The binder covers a mostly helical surface on a DUF4136 domain-containing protein from Flavobacteriales. Two stretches of helix present isoleucine and tyrosine side chains among charged and polar neighbors. The binder is a nanobody, with both chains numbered sequentially rather than by an antibody scheme. All structures and binding effects here are predictions, and none has been measured.

Target: MKAVHLIFISFLTLTACYQSKIDKYNSIIDRVTRVEINFKNTGKKIELDKNQVEIFKDILKRNIEPEIQRKFIADIQIDLYANENRIGFLTVTDKVTNPFVNFDSDDLNFGFQMTYEIGQYLNEKE

Starting nanobody: QVQLVETGGGLVQPGGSLRLSCTASGFTVSEYLMTWYRQAPGKQRELVAVIYALDGGTNYTDSVRGRFTISRDNTKNMVYLQMNSLKPEDTAVYYCNVLFSDSWGQGTQVTVSS

Co-folded model of the target and the binder:
């Protein structure tokens, strides 16, 4: 097999893996019916109503670019529920120039740069 | 001072169309998540449509998807709601707002009736 064919095959498999991760993330977000936000610095806790949940789910799926998780002390934790069961959570640092988000669930974990939409939403709620 | 004024409502027959306008002052609409909500008599206010800051992506509640279109004109600092194929259940007072704001304007009445 020529080197060009191996490079092309490797690129296609990496692209498929990346899209599979985004598809799995979107599938988990689609199952969410309840969201709790905890602003750890102030102790403020918010439960989203039904309309807010649907918009926040759309916000969470926009422009996500998965990367390796970062270690930080979370300023905000966002718990994601399917009814009574927590199926994932987000931890956020928002006190820096480039805020970061870690997503964690039973079978998918990654980080991403906080999107403008998530940042604006959290700033409005804080 | 932030202000949002809704216009363009009226009486229309089923299957008809209306275009609602939202004039914003005191802030730039392209920098915020802008929304249309509606409230029918005896019901809670519900989200209808959203237009995202910067890239202008849109989303809709299922009952209006494919019939309503949210848009904006950044040079006029305005947001619009084009409503096509109107149904009697679309009868409501329509409000524009910044996403999750508690400050509401007077809204504009849309009545769909034969």
């Amino acid at each position: 097999m020529k080197a060009v064919h191996l490079i092309f095959i490797s690129f296609l498999t990496l692209t498929a893996c990346y899209q599979s991760k985004i598809d799995k993330y979107n599938s988990i977000i689609d199952r969410v019916t309840r969201v709790e936000i905890n602003f750890k610095n102030t102790g403020k806790k918010i439960e989203l109503d039904k309309n807010q949940v649907e918009i926040f789910k759309d916000i969470l799926k926009r422009n996500i670019e998965p990367e390796i998780q970062r270690k930080f002390i979370a300023d905000i934790q966002i718990d994601l529920y399917a009814n009574e069961n927590r199926i994932g959570f987000l931890t956020v640092t928002d006190k820096v120039t480039n805020p970061f988000v870690n997503f964690d669930s039973d079978d998918l974990n990654f980080g991403f740069q906080m999107t403008y939409e998530i940042g604006q939403y959290l700033n409005e709620k804080e | 001072q932030v202000q949002l004024v809704e216009t363009g409502g009226g009486l229309v027959q089923p299957g008809g169309s209306l275009r609602l306008s939202c004039t914003a002052s005191g802030f730039t609409v392209s920098e915020y998540l802008m929304t249309w909500y509606r409230q029918a008599p005896g019901k809670q206010r519900e989200l209808v449509a959203v237009i995202y800051a910067l890239d202008g992506g849109t989303n809709y509640t299922d009952s209006v998807r494919g019939r309503f279109t949210i848009s904006r004109d950044n040079t006029k600092n305005m947001v619009y709601l084009q409503m096509n194929s109107l149904k009697p259940e679309d009868t409501a007072v329509y409000y524009c707002n910044v996403l999750f704001s508690d400050s509401w304007g007077q809204g504009t009445q849309v009545t769909v009736s034969s």

Each candidate is built from and compared with the parent, the best design so far.

We begin in CDR2 with A53D, replacing an alanine that rests against the target's Tyr116. What A53D does to predicted binding is weaken it. The complex cannot be modelled reliably, but a carboxylate plausibly sits poorly beside an aromatic ring and near the target's Glu117.

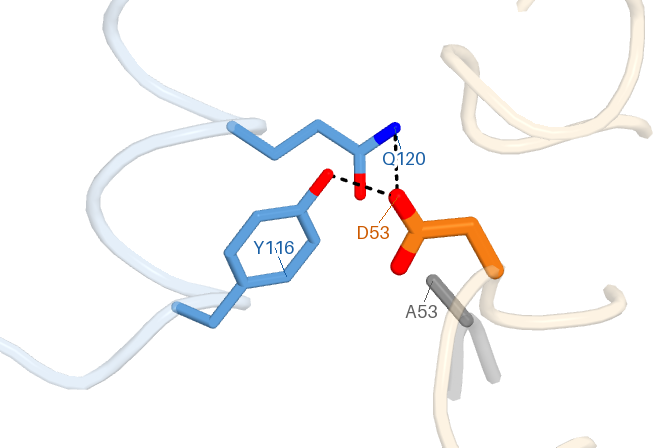
A53D beside the target's Tyr116 and Gln120, with the old side chain gray, the new one orange and target residues blue. The close-ups each come from a single predicted structure, whose polar contacts are dashed; the description keeps to bonds found in a majority of the models.

G57S adds a side chain where the binder's glycine only grazes the target's Arg62. In silico, affinity declines relative to the parent. No dependable structure emerges, so we can only suspect that the loop needs glycine's flexibility.

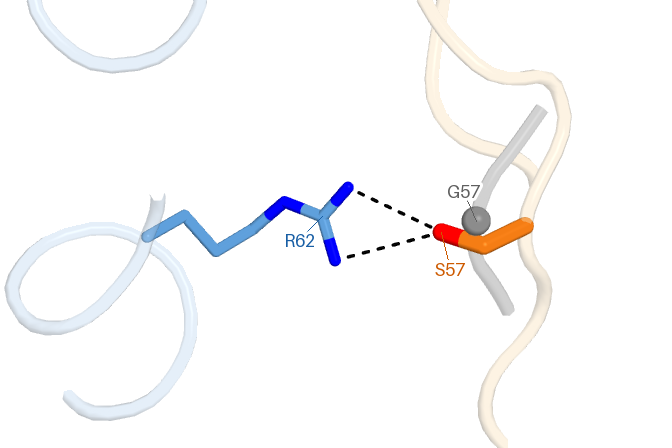
G57S near the target's Arg62.

The next candidate combines L33I, Y52S and A53Y. Leu33, in CDR1, touches the target's Ile59 and hydrogen-bonds through its backbone to Gln120. The binder's Tyr52 hydrogen-bonds to Asp58 and lies against Arg62 and Glu117, while its Ala53 meets Tyr116. Predicted affinity declines. The binding geometry is uncertain, and we cannot assign the loss to any one replacement.

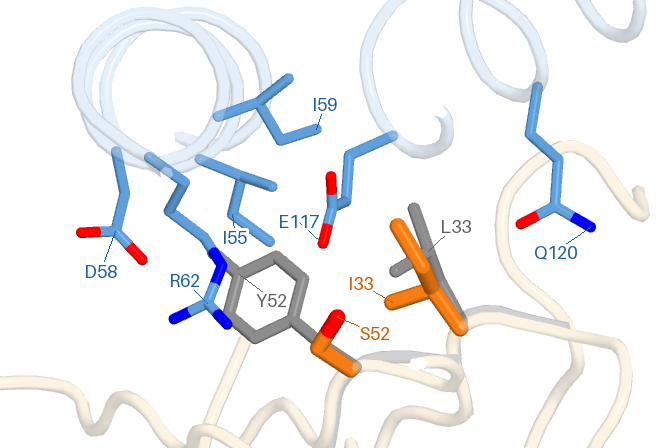
Y52S and L33I laid onto the parent's pose, with the target's Ile55, Asp58, Ile59, Arg62, Glu117 and Gln120.

Y52E changes that same tyrosine alone. The calculation marks this as probably a worse binder, with no trustworthy placement. Glutamate likely gives up the ring's packing while bringing negative charge between the target's Asp58 and Glu117.

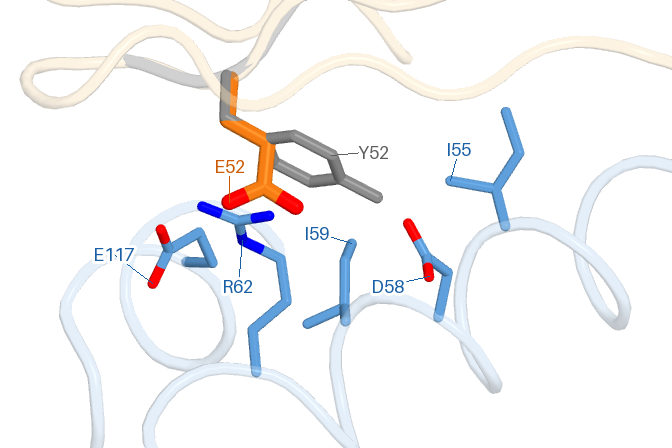
Y52E laid onto the parent's pose, among the target's Ile55, Asp58, Ile59, Arg62 and Glu117.

Now consider N59R with L99G. The binder's Asn59 hydrogen-bonds to the target's Asp58, and Leu99, in CDR3, contacts Ile55. Together they strengthen predicted binding, and this becomes the parent. Arg59 forms a salt bridge with Asp58, while Gly99 just brushes Glu124. The interface also shifts: the binder's Leu33 reaches Ile55, and its Phe100 gains a backbone hydrogen bond to Glu124. The salt bridge may help, but neither replacement is tested alone.

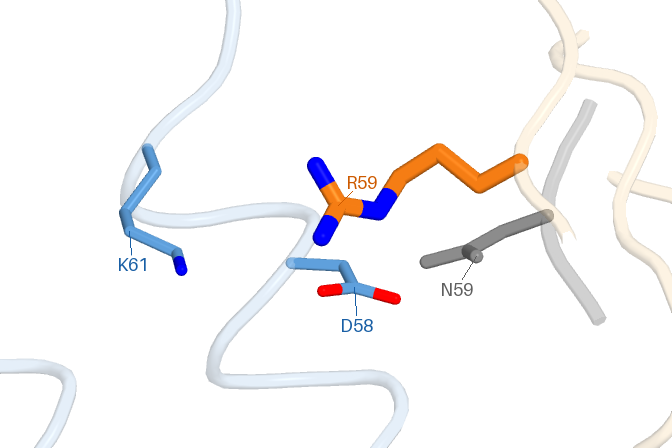
N59R with the target's Asp58 and Lys61.

R59N, G99F and F100V come together. They replace that salt-bridging arginine, the glycine near Glu124, and a phenylalanine touching the target's Ile55, Ile59, Tyr121 and Glu124. In silico, affinity improves over the parent, and all three are carried forward. Asn59 recovers its hydrogen bond to Asp58. Phe99 now lies against Ile55 and Tyr121, while Val100 contacts Tyr121 and Glu124 and keeps a backbone hydrogen bond to Lys125. The binder's Ala53 adds a backbone bond to Glu117. The ring may reach the hydrophobic patch better from position 99, though the credit belongs to the set.

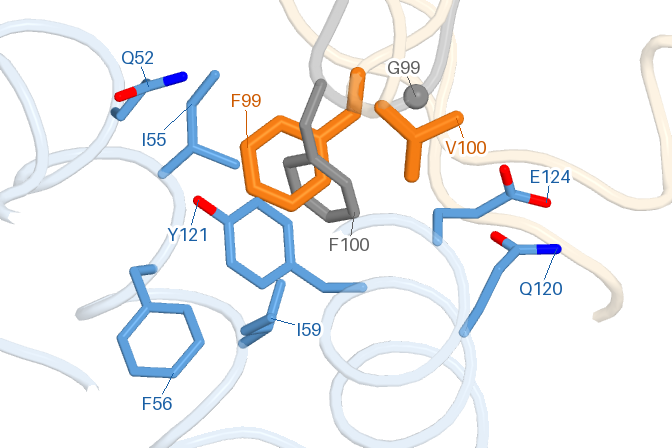
F100V and G99F against the target's Gln52, Ile55, Phe56, Ile59, Gln120, Tyr121 and Glu124.

E31R reverses the charge of a CDR1 residue whose backbone hydrogen-bonds to the target's Tyr116 and Gln120. Predicted affinity holds steady, and the parent keeps Glu31. Arginine makes the same two bonds, presumably because main-chain contacts depend little on the side chain.

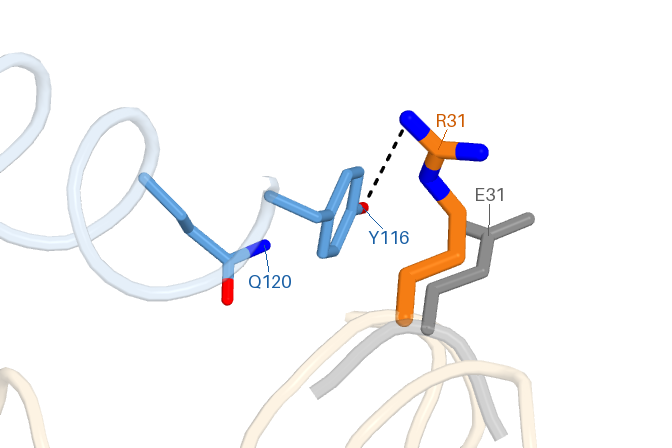
E31R beside the target's Tyr116 and Gln120.

L54F and F99Y alter the binder's leucine against Tyr116 and its phenylalanine against Ile55 and Tyr121. By prediction, this is probably a far worse binder. It has no reliable bound arrangement, and this candidate alone cannot separate the two effects.

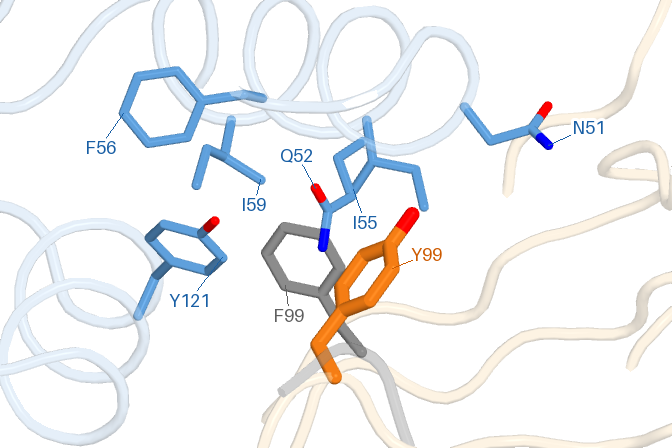
F99Y laid onto the parent's pose, with the target's Asn51, Gln52, Ile55, Phe56, Ile59 and Tyr121.

F99L trades the ring on Ile55 and Tyr121 for a smaller aliphatic group. Its predicted effect is to weaken binding. Leu99 contacts the target's Gln120 and Glu124 instead, and the backbone bonds from the binder's Ala53 and Val100 disappear, although its framework gains some contacts. Leucine seems unable to fill the hydrophobic site as phenylalanine does.

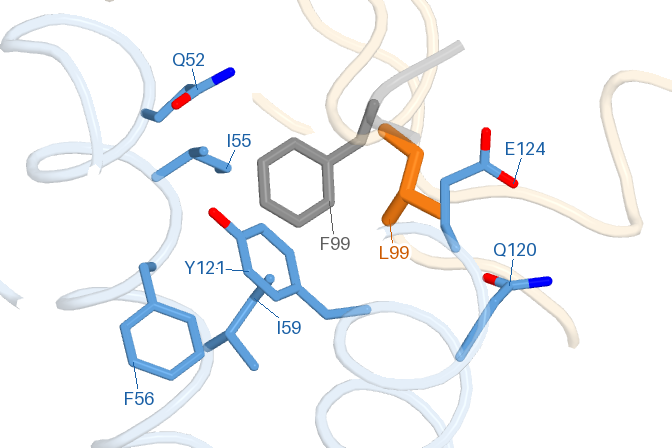
F99L with the target's Gln52, Ile55, Phe56, Ile59, Gln120, Tyr121 and Glu124.

F99Y by itself adds only a hydroxyl to that ring. In silico, affinity falls far below the parent's, and the docking is uncertain. The hydroxyl probably meets a snug, nonpolar space with no hydrogen-bond partner. This replacement is enough to explain the earlier pair's decline, leaving the effect of L54F unknown.

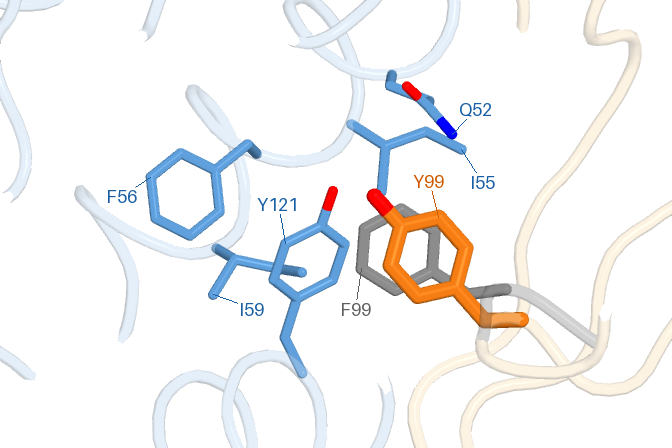
F99Y facing the target's Gln52, Ile55, Phe56, Ile59 and Tyr121.

Y52W enlarges the binder's ring that bonds to Asp58 and lies along Arg62 and Glu117. Predicted affinity declines sharply, with no convincing complex. Tryptophan lacks the hydroxyl and has a different shape, so aromatic character alone is apparently insufficient.

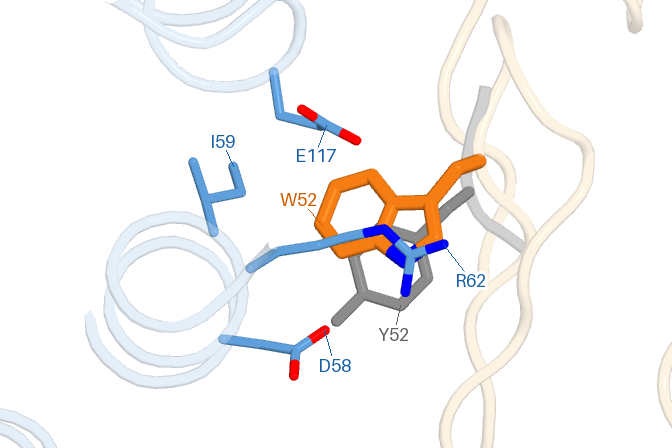
Y52W among the target's Asp58, Ile59, Arg62 and Glu117.

F99W puts the same large ring in place of the phenylalanine on Ile55 and Tyr121. The modelling points to a probably worse binder. Trp99 makes only glancing contact with the target's Tyr121 and Glu124, and the binder's Ala53 loses its bond to Glu117. The indole may be too bulky to settle in.

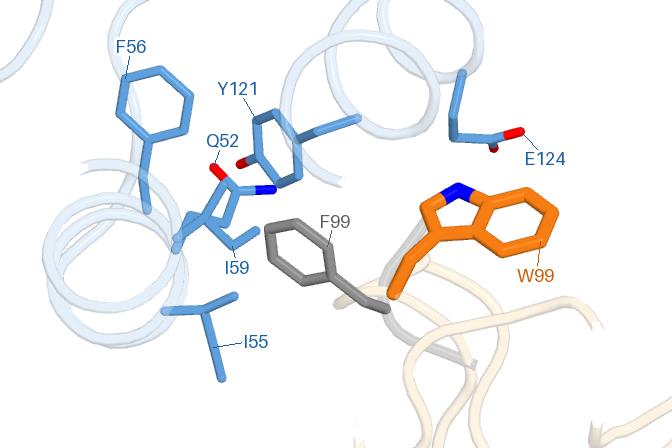
F99W with the target's Gln52, Ile55, Phe56, Ile59, Tyr121 and Glu124.

Next come E31Y, Y32F and N59Q. The binder's Glu31 makes its backbone bonds to Tyr116 and Gln120, Tyr32 leans on Gln120, and Asn59 bonds to Asp58. Together these replacements greatly weaken predicted binding. With three changes and no dependable structure, the cause remains open.

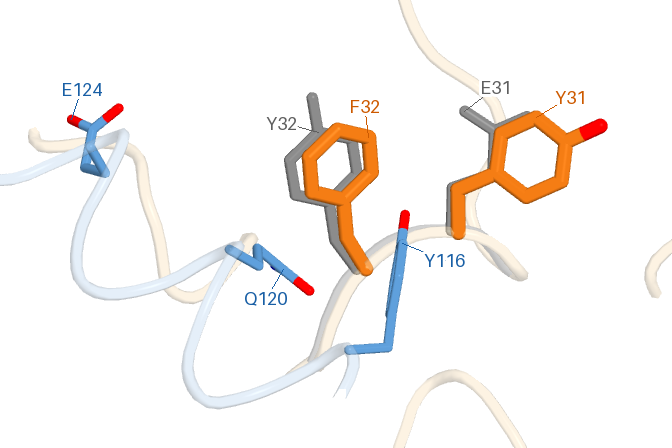
E31Y and Y32F near the target's Tyr116, Gln120 and Glu124.

V50K replaces a CDR2 valine that scarcely reaches the target's Ile55. In silico, affinity drops steeply relative to the parent, and the binder's position is unresolved. Although acidic target residues are nearby, lysine would probably have to bury its charge against the isoleucine.

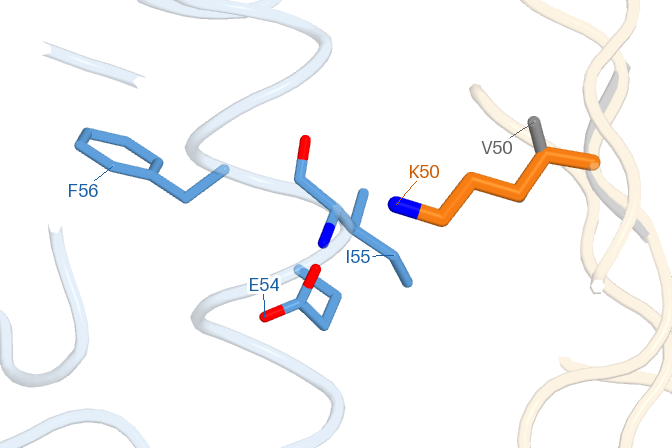
V50K laid onto the parent's pose, with the target's Glu54, Ile55 and Phe56.

S101K changes a CDR3 serine that has no consistent contact with the target. Predicted affinity improves, giving a new parent. Lys101 forms a salt bridge with the target's Glu124, while the binder's Phe99 adds contact with Gln52 and its Val100 with Gln120. The new charge pair likely helps outweigh two losses: Asn59's hydrogen bond to Asp58, and a salt bridge from the binder's Asp102 to Lys125.

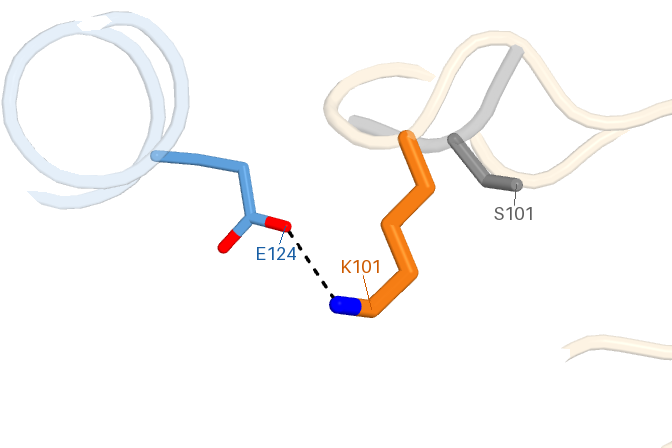
S101K with the target's Glu124.

L33F enlarges the binder's leucine, which in this parent touches Ile55. The prediction is that this is probably a much worse binder. Phe33 reaches the target's Ile55, Ile59 and Glu117, but the binder's Phe99 loses contact with Phe56. The added ring may crowd the neighboring packing, though the contacts do not explain so large a decline.

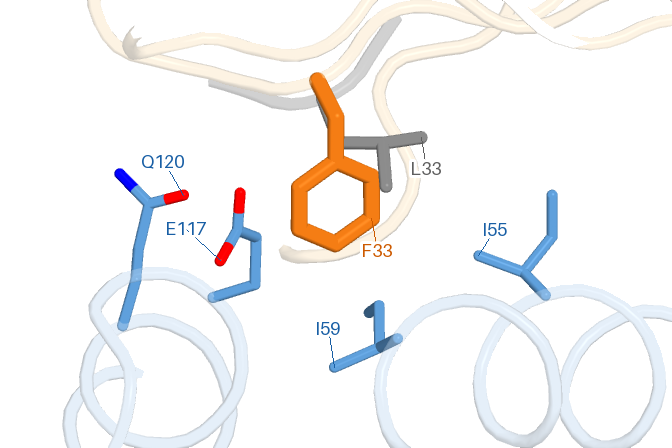
L33F against the target's Ile55, Ile59, Glu117 and Gln120.

V50F replaces the binder's valine, now without any lasting target contact. What V50F does to predicted binding is strengthen it, and it joins the parent. Phe50 rests on the target's Ile55 and Asp58. The binder's Tyr52 also gains hydrogen bonds to the Asp58 side chain and the backbones of Asp58 and Ile59. The ring seems to fill a gap that valine leaves open and may help seat Tyr52.

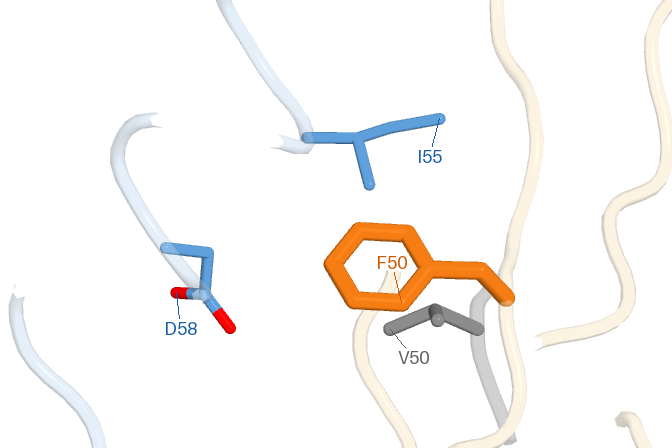
V50F with the target's Ile55 and Asp58.

Y52N shortens the tyrosine that makes those bonds and lies against the target's Ile59, Arg62 and Glu117. In silico, affinity declines greatly relative to the parent. Asn52 touches and hydrogen-bonds only to Arg62. The binder's Asp55 loses its salt bridge to that arginine, and its Glu31 loses the bond to Tyr116. Asparagine is probably too short to take over tyrosine's network.

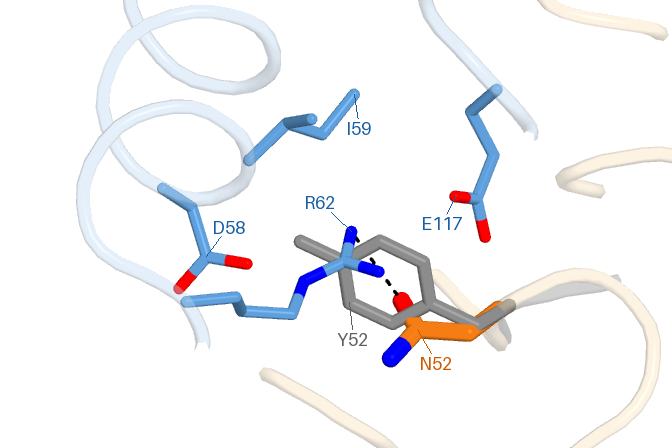
Y52N among the target's Asp58, Ile59, Arg62 and Glu117.

The best design overall is therefore the V50F candidate, which differs from the start by V50F, L99F, F100V and S101K. It is predicted to bind far better than the starting nanobody, and its interface is modelled with confidence.

Final nanobody: QVQLVETGGGLVQPGGSLRLSCTASGFTVSEYLMTWYRQAPGKQRELVAFIYALDGGTNYTDSVRGRFTISRDNTKNMVYLQMNSLKPEDTAVYYCNVFVKDSWGQGTQVTVSS

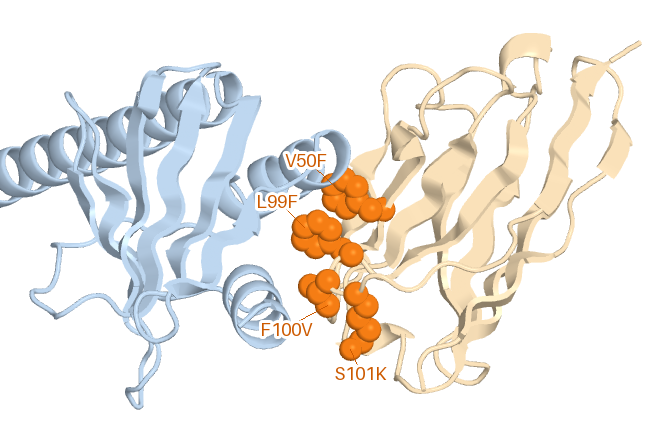
The whole final complex, with the target pale blue, the binder pale orange and side chains that differ from the start as orange spheres.

The predictions favor close-fitting nonpolar side chains over the target's Ile55, Phe56, Ile59 and Tyr121. On the binder, that means phenylalanine at 50 and 99 and leucine at 33, with valine at 100 alongside. They favor tyrosine at 52, which supplies both a ring and hydrogen bonds around the target's Asp58. At the edges, the binder's Lys101 pairs with Glu124, its Asp55 pairs with Arg62, and its Asn59 bonds to Asp58. Binder positions 53 and 54 keep alanine and leucine against Tyr116, while 31 acts through its backbone and accepts glutamate or arginine.

The predictions argue against lysine at binder position 50, acids at 52 or 53, serine at 57 and phenylalanine at 33. They also disfavor exchanging Tyr52 for tryptophan or asparagine, or Phe99 for leucine, tryptophan or especially tyrosine.